# A nanobody against a conger eel galectin, side chain by side chain

The target is a galectin from Conger conger: MTVEFKNMSFKSGMELKVTGSPNKNASRFVIEVRESDENIALHFTPTFCGVIIMNSMKDGVWGEEVRSSHFPYQCLQEFVVTITFTDTAFYINLHDGHMLEFPNRLQKMRYDFIKIFDDVKVNGMDMK

The starting binder is a 118-residue nanobody: QVQLVESGGGLVQPGGSLRLSCVASGFTISTSSMNWFRQAPGKEREFVAGVLSQSGVTYYADSVKGRFTVSRDDAKNTVYLQMNSLKPEDTGVYYCKRDGFRNLPPLWGQGTQVTVSS

This is the structural model for those sequences.
């Protein structure tokens, strides 16, 4: 599934809440916070080998990956991912209260595009 | 009193090294992402380096990557910036910053002057 949300006006200090369910036999799902197709502030990828991979893209070039072995997602089971950010970092609550950090390498205070795709059904999205 | 206090700035020749320290009081840095910023005369404050709280991942501005190293010692409540191969363009006031989160605003130190003179 691919869902794109444009003109989101996701600003520093706001909280983005994504509710979804991984597909049966999911390989991965992706949540992205973007400035454009070539500038991705957060590429958040739970992979069902049990690792979460995070990266960014600046002017079409991927940065250095950050990985976590804490993996609370299960196929067909609903999750909640909560994302907020500052000028220097993203903070991601994974579902079970565990929180990851990732650098805000683009250092923007506002991002207008959210993309959610691959082996996931999006059940809801809220921003406050 | 919640505060950050930087030290270790000074005058150094090009190619030299300095190590900055940032001591936190009134809170523990163990749960906070910590950053260094700098401001040259007549310029806006710019990001230099950061270190995440949980993973210890470090990240750098392109202008300092490979020359500067940020680190944290949570037991001493201290963040460090090791600056090697210093250049005149590194001259400025260096600020330690605790990243803000939820209802907590960002916290800035008073700054320490670094001067790289030819």
């Amino acid at each position: 599934m691919t869902v794109e949300f444009k003109n989101m006006s996701f600003k520093s200090g706001m909280e983005l809440k994504v509710t979804g369910s991984p597909n049966k036999n999911a390989s991965r799902f992706v949540i992205e916070v973007r400035e454009s197709d070539e500038n991705i502030a957060l590429h958040f990828t739970p992979t069902f080998c049990g690792v979460i991979i995070m990266n960014s893209m600046k002017d079409g070039v991927w940065g250095e990956e950050v990985r976590s072995s804490h993996f609370p997602y299960q196929c067909l089971q609903e999750f909640v991912v909560t994302i907020t950010f500052t000028d220097t970092a993203f903070y991601i609550n994974l579902h079970d209260g565990h929180m990851l950090e990732f650098p805000n390498r683009l250092q923007k205070m506002r991002y207008d595009f959210i993309k959610i795709f691959d082996d996931v059904k999006v059940n809801g999205m809220d921003m406050k | 009193q919640v505060q950050l206090v930087e030290s270790g700035g000074g005058l150094v020749q090009p190619g030299g090294s300095l190590r900055l320290s940032c001591v936190a009081s009134g809170f523990t840095i163990s749960t906070s992402s910590m950053n260094w910023f700098r401001q040259a005369p007549g310029k806006e404050r710019e990001f230099v380096a950061g270190v995440l709280s949980q993973s210890g991942v470090t990240y750098y501005a392109d202008s300092v990557k490979g020359r500067f190293t940020v680190s944290r010692d949570d037991a001493k409540n201290t963040v460090y910036l090791q600056m090697n191969s210093l250049k005149p363009e590194d001259t400025g006031v260096y600020y330690c910053k605790r990243d803000g989160f939820r209802n907590l605003p960002p916290l800035w130190g008073q700054g320490t002057q670094v001067t790289v003179s030819s």

The site spans a target loop, T86 to T88, and neighboring strands that carry V66, A89, Y91 and the stretch from M99 to P103. All three of the nanobody's CDR loops reach it, along with some framework residues. Numbering runs sequentially along each chain and follows no antibody scheme.

Every structure and binding effect here is inferred by computation, and none is measured. Each step makes substitutions in the baseline, the best design so far, and is compared with it.

## Contacts around the T86–T88 loop

The first step pairs L52F in CDR2 with D99N in CDR3. The binder's L52 packs against target E101, F102 and P103. Its D99 hydrogen-bonds to target T86, T88 and Y91, rests on T86, and sits near the like-charged D87.

The pair scores below the baseline and is dropped, with no reliable binding pose. Phenylalanine may be too bulky, or asparagine may upset the hydrogen bonds, but the two effects cannot be separated.

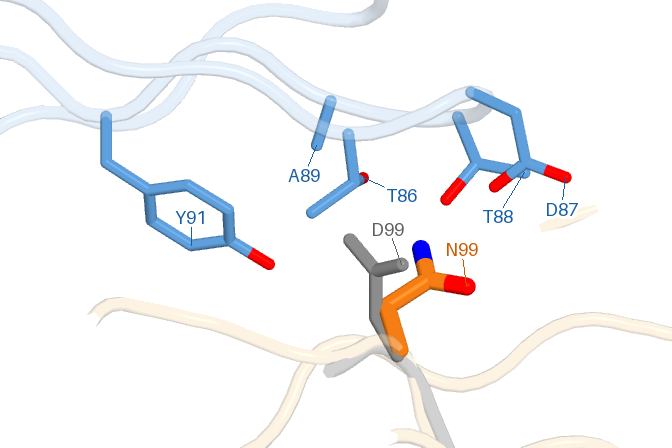
D99N, overlaid on the earlier pose near target T86, D87, T88 and Y91, with the old side chain gray, the new one orange and the target blue. The close-ups each come from a single predicted structure, whose polar contacts are dashed; the text follows the consensus of the predictions, so the two can differ.

Next is K97L, at a CDR3 lysine that forms a salt bridge with target D87. Predicted affinity is lower, so the lysine stays. The variant's placement is uncertain, but leucine cannot pair with a carboxylate, and losing that attraction is a likely cause.

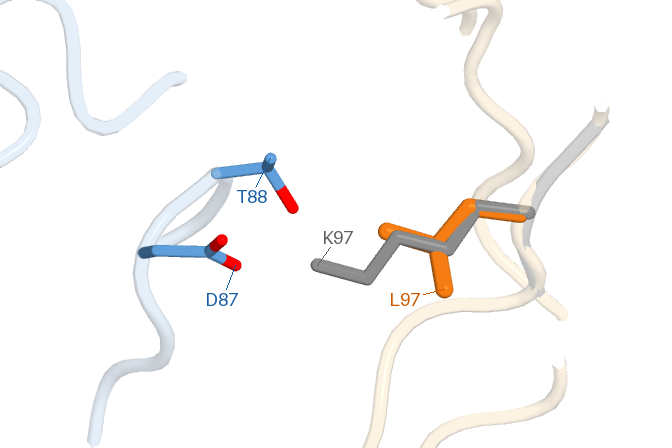
K97L, overlaid on the earlier pose beside target D87 and T88.

## CDR1 and CDR2 along the strands

S33V replaces a CDR1 serine that hydrogen-bonds to target E101. Computed binding goes up sharply, and this becomes the baseline. V33 gives up the hydrogen bond and packs against target A89, Y91 and E101. A methyl group and an aromatic ring make good neighbors for a small, branched hydrophobe. Covering them is probably worth more than the serine's bond, especially as the binder's S53 also offers E101 a polar partner.

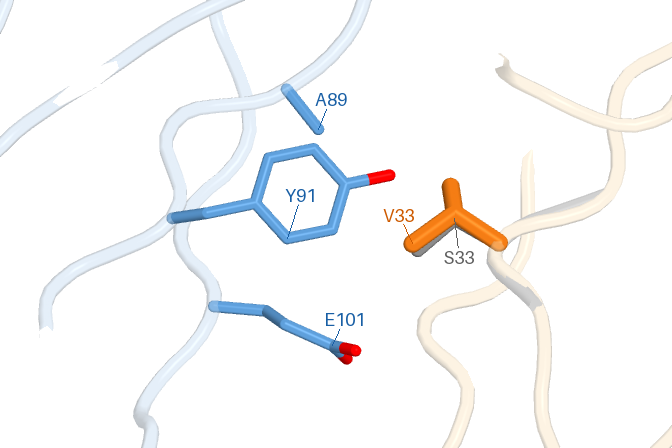
S33V with target A89, Y91 and E101.

I29V trims a CDR1 residue that has no lasting contact with the target. The variant scores level with the baseline and is not kept. Valine makes no steady contact either, so the missing methyl group seems to matter little here.

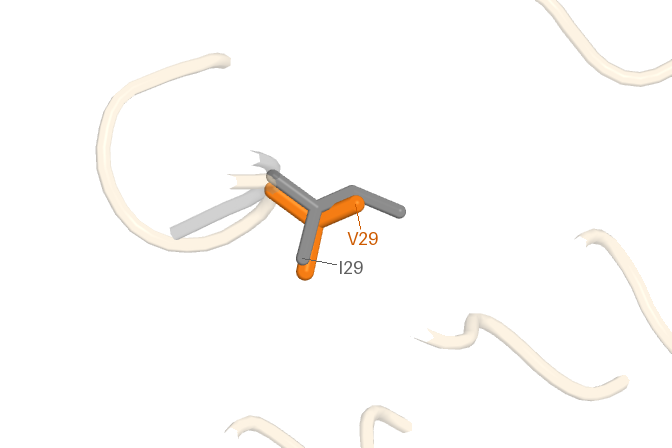
I29V, with no target residue near enough to draw.

The following step combines N35D and Y59W. The binder's N35 hydrogen-bonds to and packs against target T88, while Y59, in CDR2, bonds to the T88 backbone and lies against P103.

Predicted affinity is higher, and both substitutions carry forward. D35 keeps the asparagine's contacts. W59 loses the backbone bond but packs on both T88 and P103, and the binder's Q54 picks up contacts with target L100 and the E101 backbone. The broader tryptophan ring may cover this patch better, though either substitution could account for the gain.

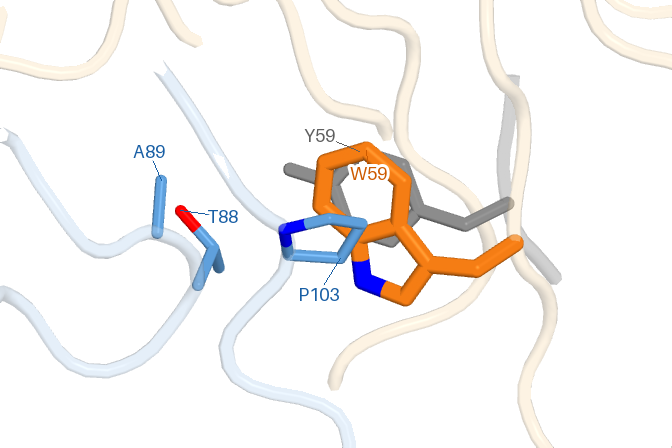
Y59W with target T88, A89 and P103.

S55L changes a CDR2 serine that only grazes target V66. Computed binding goes down steeply, and the serine is retained. Leucine beside valine sounds compatible, yet the variant finds no dependable pose. The loop may lack room for it or need serine to hold its shape; the faint original contact does not explain the loss.

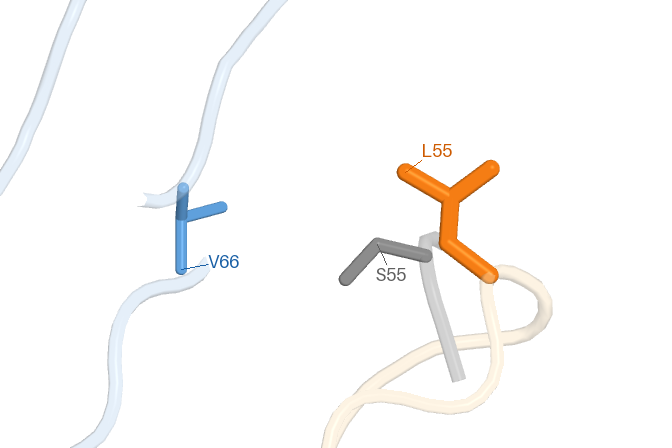
S55L, overlaid on the earlier pose next to target V66.

## CDR3 beside Y91

D99Y and R102Q arrive together in CDR3. The binder's D99 still bonds to target T86, T88 and Y91. R102, which began in a salt bridge with target E15, now only brushes it.

This design scores far below the baseline and is set aside, its pose unresolved. The aspartate had more contacts to lose, which makes it the likelier cause, but this step alone cannot show that.

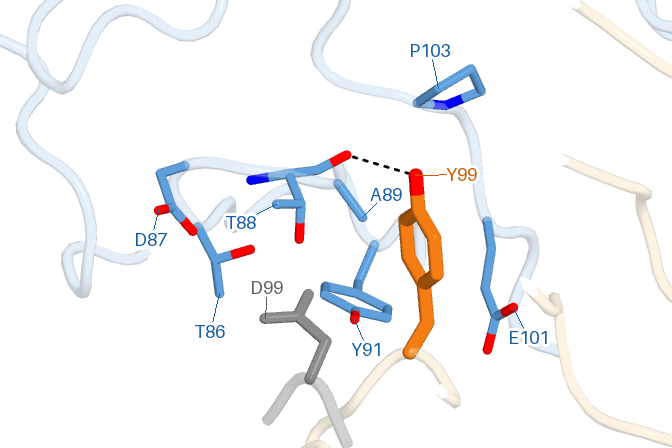
D99Y among target residues including T86, D87, T88 and Y91.

F101W enlarges a CDR3 ring that packs against target T84, Y91 and M99. Predicted affinity is essentially unchanged, and phenylalanine stays. Tryptophan keeps Y91 and M99 but not T84, so the position appears to accept a larger ring without profiting from it.

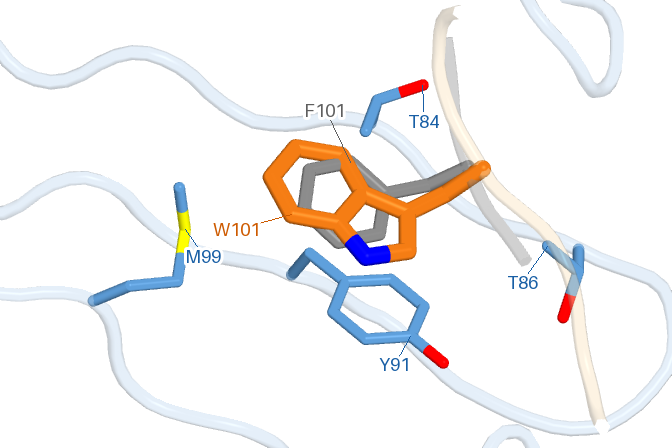
F101W with target T84, T86, Y91 and M99.

D99E lengthens the binder's aspartate, the partner of target T86, T88 and Y91, by one carbon. Computed binding drops a long way, and the baseline holds. Glutamate still bonds to the threonines and remains near D87, but the Y91 bond and the packing on T86 disappear, and the binder shifts on the target. Since the charge is the same, the site probably depends on aspartate's exact reach.

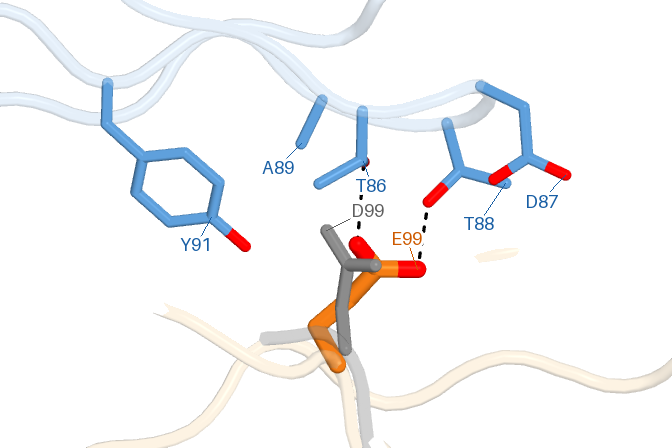
D99E with target T86, D87, T88 and Y91.

## Across the three CDRs

I29V returns, now in a baseline carrying D35 and W59, where I29 still has no steady target contact. This time it scores above the baseline and is adopted. V29 also stays clear of the target, and the binder's Q54 actually loses its contacts with target L100 and E101. The contacts do not explain the gain. An indirect effect on loop shape is possible, but the earlier neutral result argues for caution.

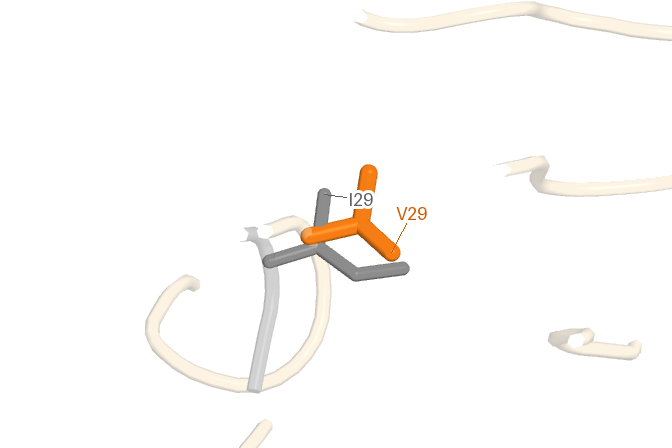
I29V in the later baseline, with no target residue within drawing range.

D99Y is then made alone, again replacing the binder's link to target T86, T88 and Y91. Predicted affinity is much lower, and the substitution is discarded. No trustworthy pose emerges, so tyrosine is enough to cause a large loss without R102Q. Its ring likely cannot fit a space that suits a short, polar side chain.

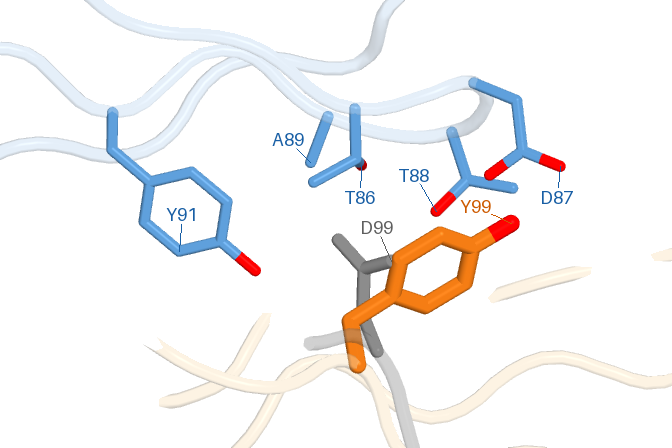
D99Y, overlaid on the earlier pose near target T86, D87, T88 and Y91.

F101L swaps out the binder's phenylalanine, which in this baseline packs only on target Y91. Computed binding holds about steady, so the baseline stands. Leucine also packs on Y91, and the binder's R102 regains its salt bridge with target E15, to no net benefit. A nonpolar side chain seems sufficient here, aromatic or not.

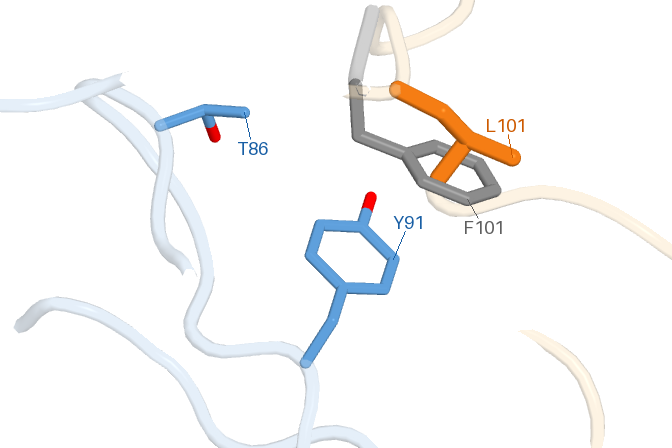
F101L with target T86 and Y91.

In CDR2, S53G comes with Q54H. The binder's S53 hydrogen-bonds to target E101 through both backbone and side chain, and Q54 bonds to the backbone of target M99.

The pair scores about even with the baseline and is not taken up. G53 keeps the backbone bond to E101, and H54 bonds to E101 through its own backbone, while the M99 bond is lost. Main-chain contacts may do much of the work here, although the two substitutions could also offset each other.

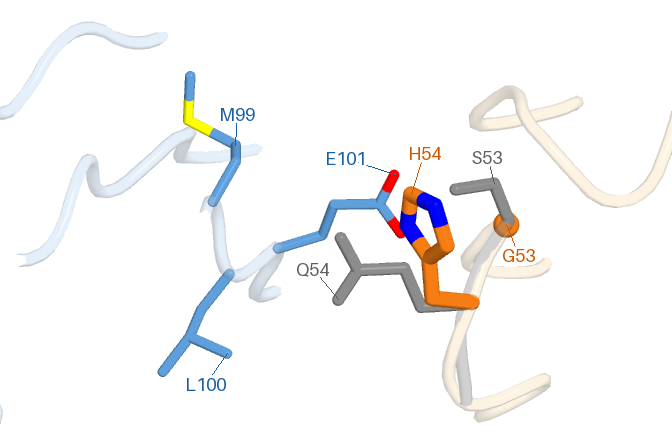
Q54H and S53G with target M99, L100 and E101.

G100P alters a CDR3 glycine that makes only glancing contact with target T86. Predicted affinity is lower, and glycine remains. Proline does pack on T86, but its ring restricts the backbone right beside the binder's D99, which may cost more than the contact returns.

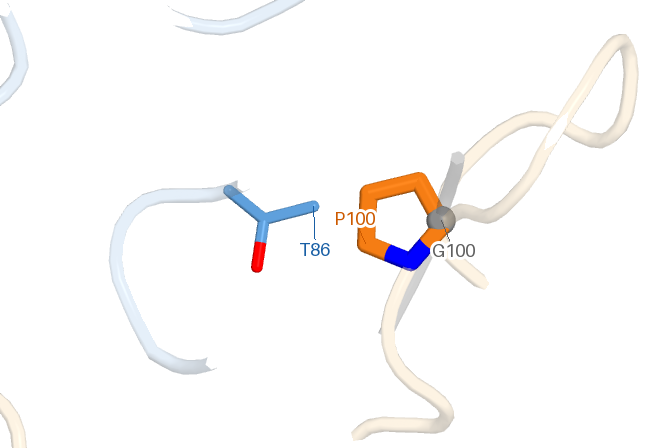
G100P beside target T86.

F101E puts a charge in place of the binder's ring that rests on target Y91. The result scores far below the baseline and is not carried forward. The glutamate finds no stable contact, the pose moves, and the binder's Q54 loses its bond to target M99. Given that tryptophan and leucine are tolerated, the likely problem is the loss of nonpolar packing, perhaps compounded by adding negative charge near an already acidic site.

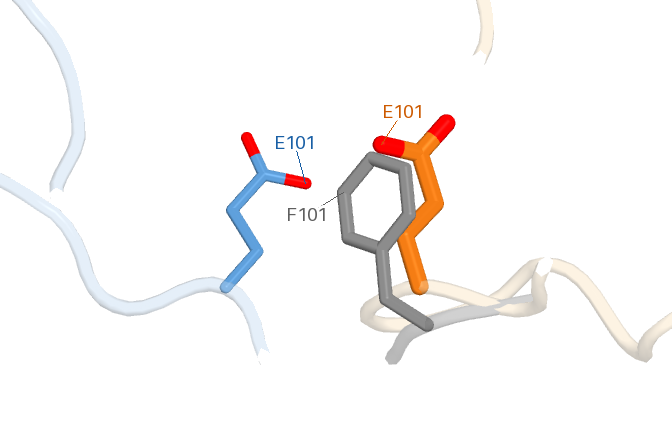
Binder substitution F101E near target E101, with the old binder overlaid on the new pose.

## The whole interface

The best design carries I29V, S33V, N35D and Y59W. It has a confidently modelled interface and scores far above the start.

Its sequence is: QVQLVESGGGLVQPGGSLRLSCVASGFTVSTSVMDWFRQAPGKEREFVAGVLSQSGVTWYADSVKGRFTVSRDDAKNTVYLQMNSLKPEDTGVYYCKRDGFRNLPPLWGQGTQVTVSS

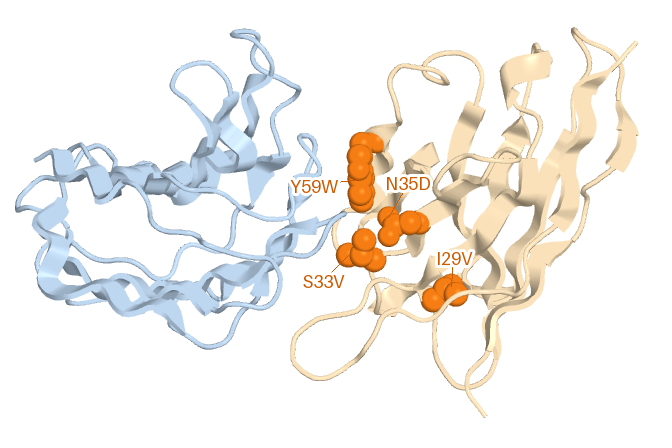
The final complex, with the target pale blue, the binder pale orange and the side chains that differ from the start as orange spheres.

The predictions favor a binder that meets the target's T86–T88 loop with precisely placed polar groups: lysine at 97 to pair with D87, and aspartate at 99 to bond with T86, T88 and Y91. Beside these, they favor nonpolar cover, with valine at binder position 33 over target A89 and Y91, and phenylalanine, leucine or tryptophan at 101 against Y91.

The binder's D35 and W59, at target T88 and P103, are favored as a pair, while the benefit of V29 is unexplained and appears in only one background. L52 and the backbone at binder position 53 engage the strand around target E101. Binder residues F37, F47, V57 and D62 also touch the target, but their importance is untested.

The predictions argue against a longer or bulkier side chain at binder position 99, leucine at 55 or 97, proline at 100 and glutamate at 101.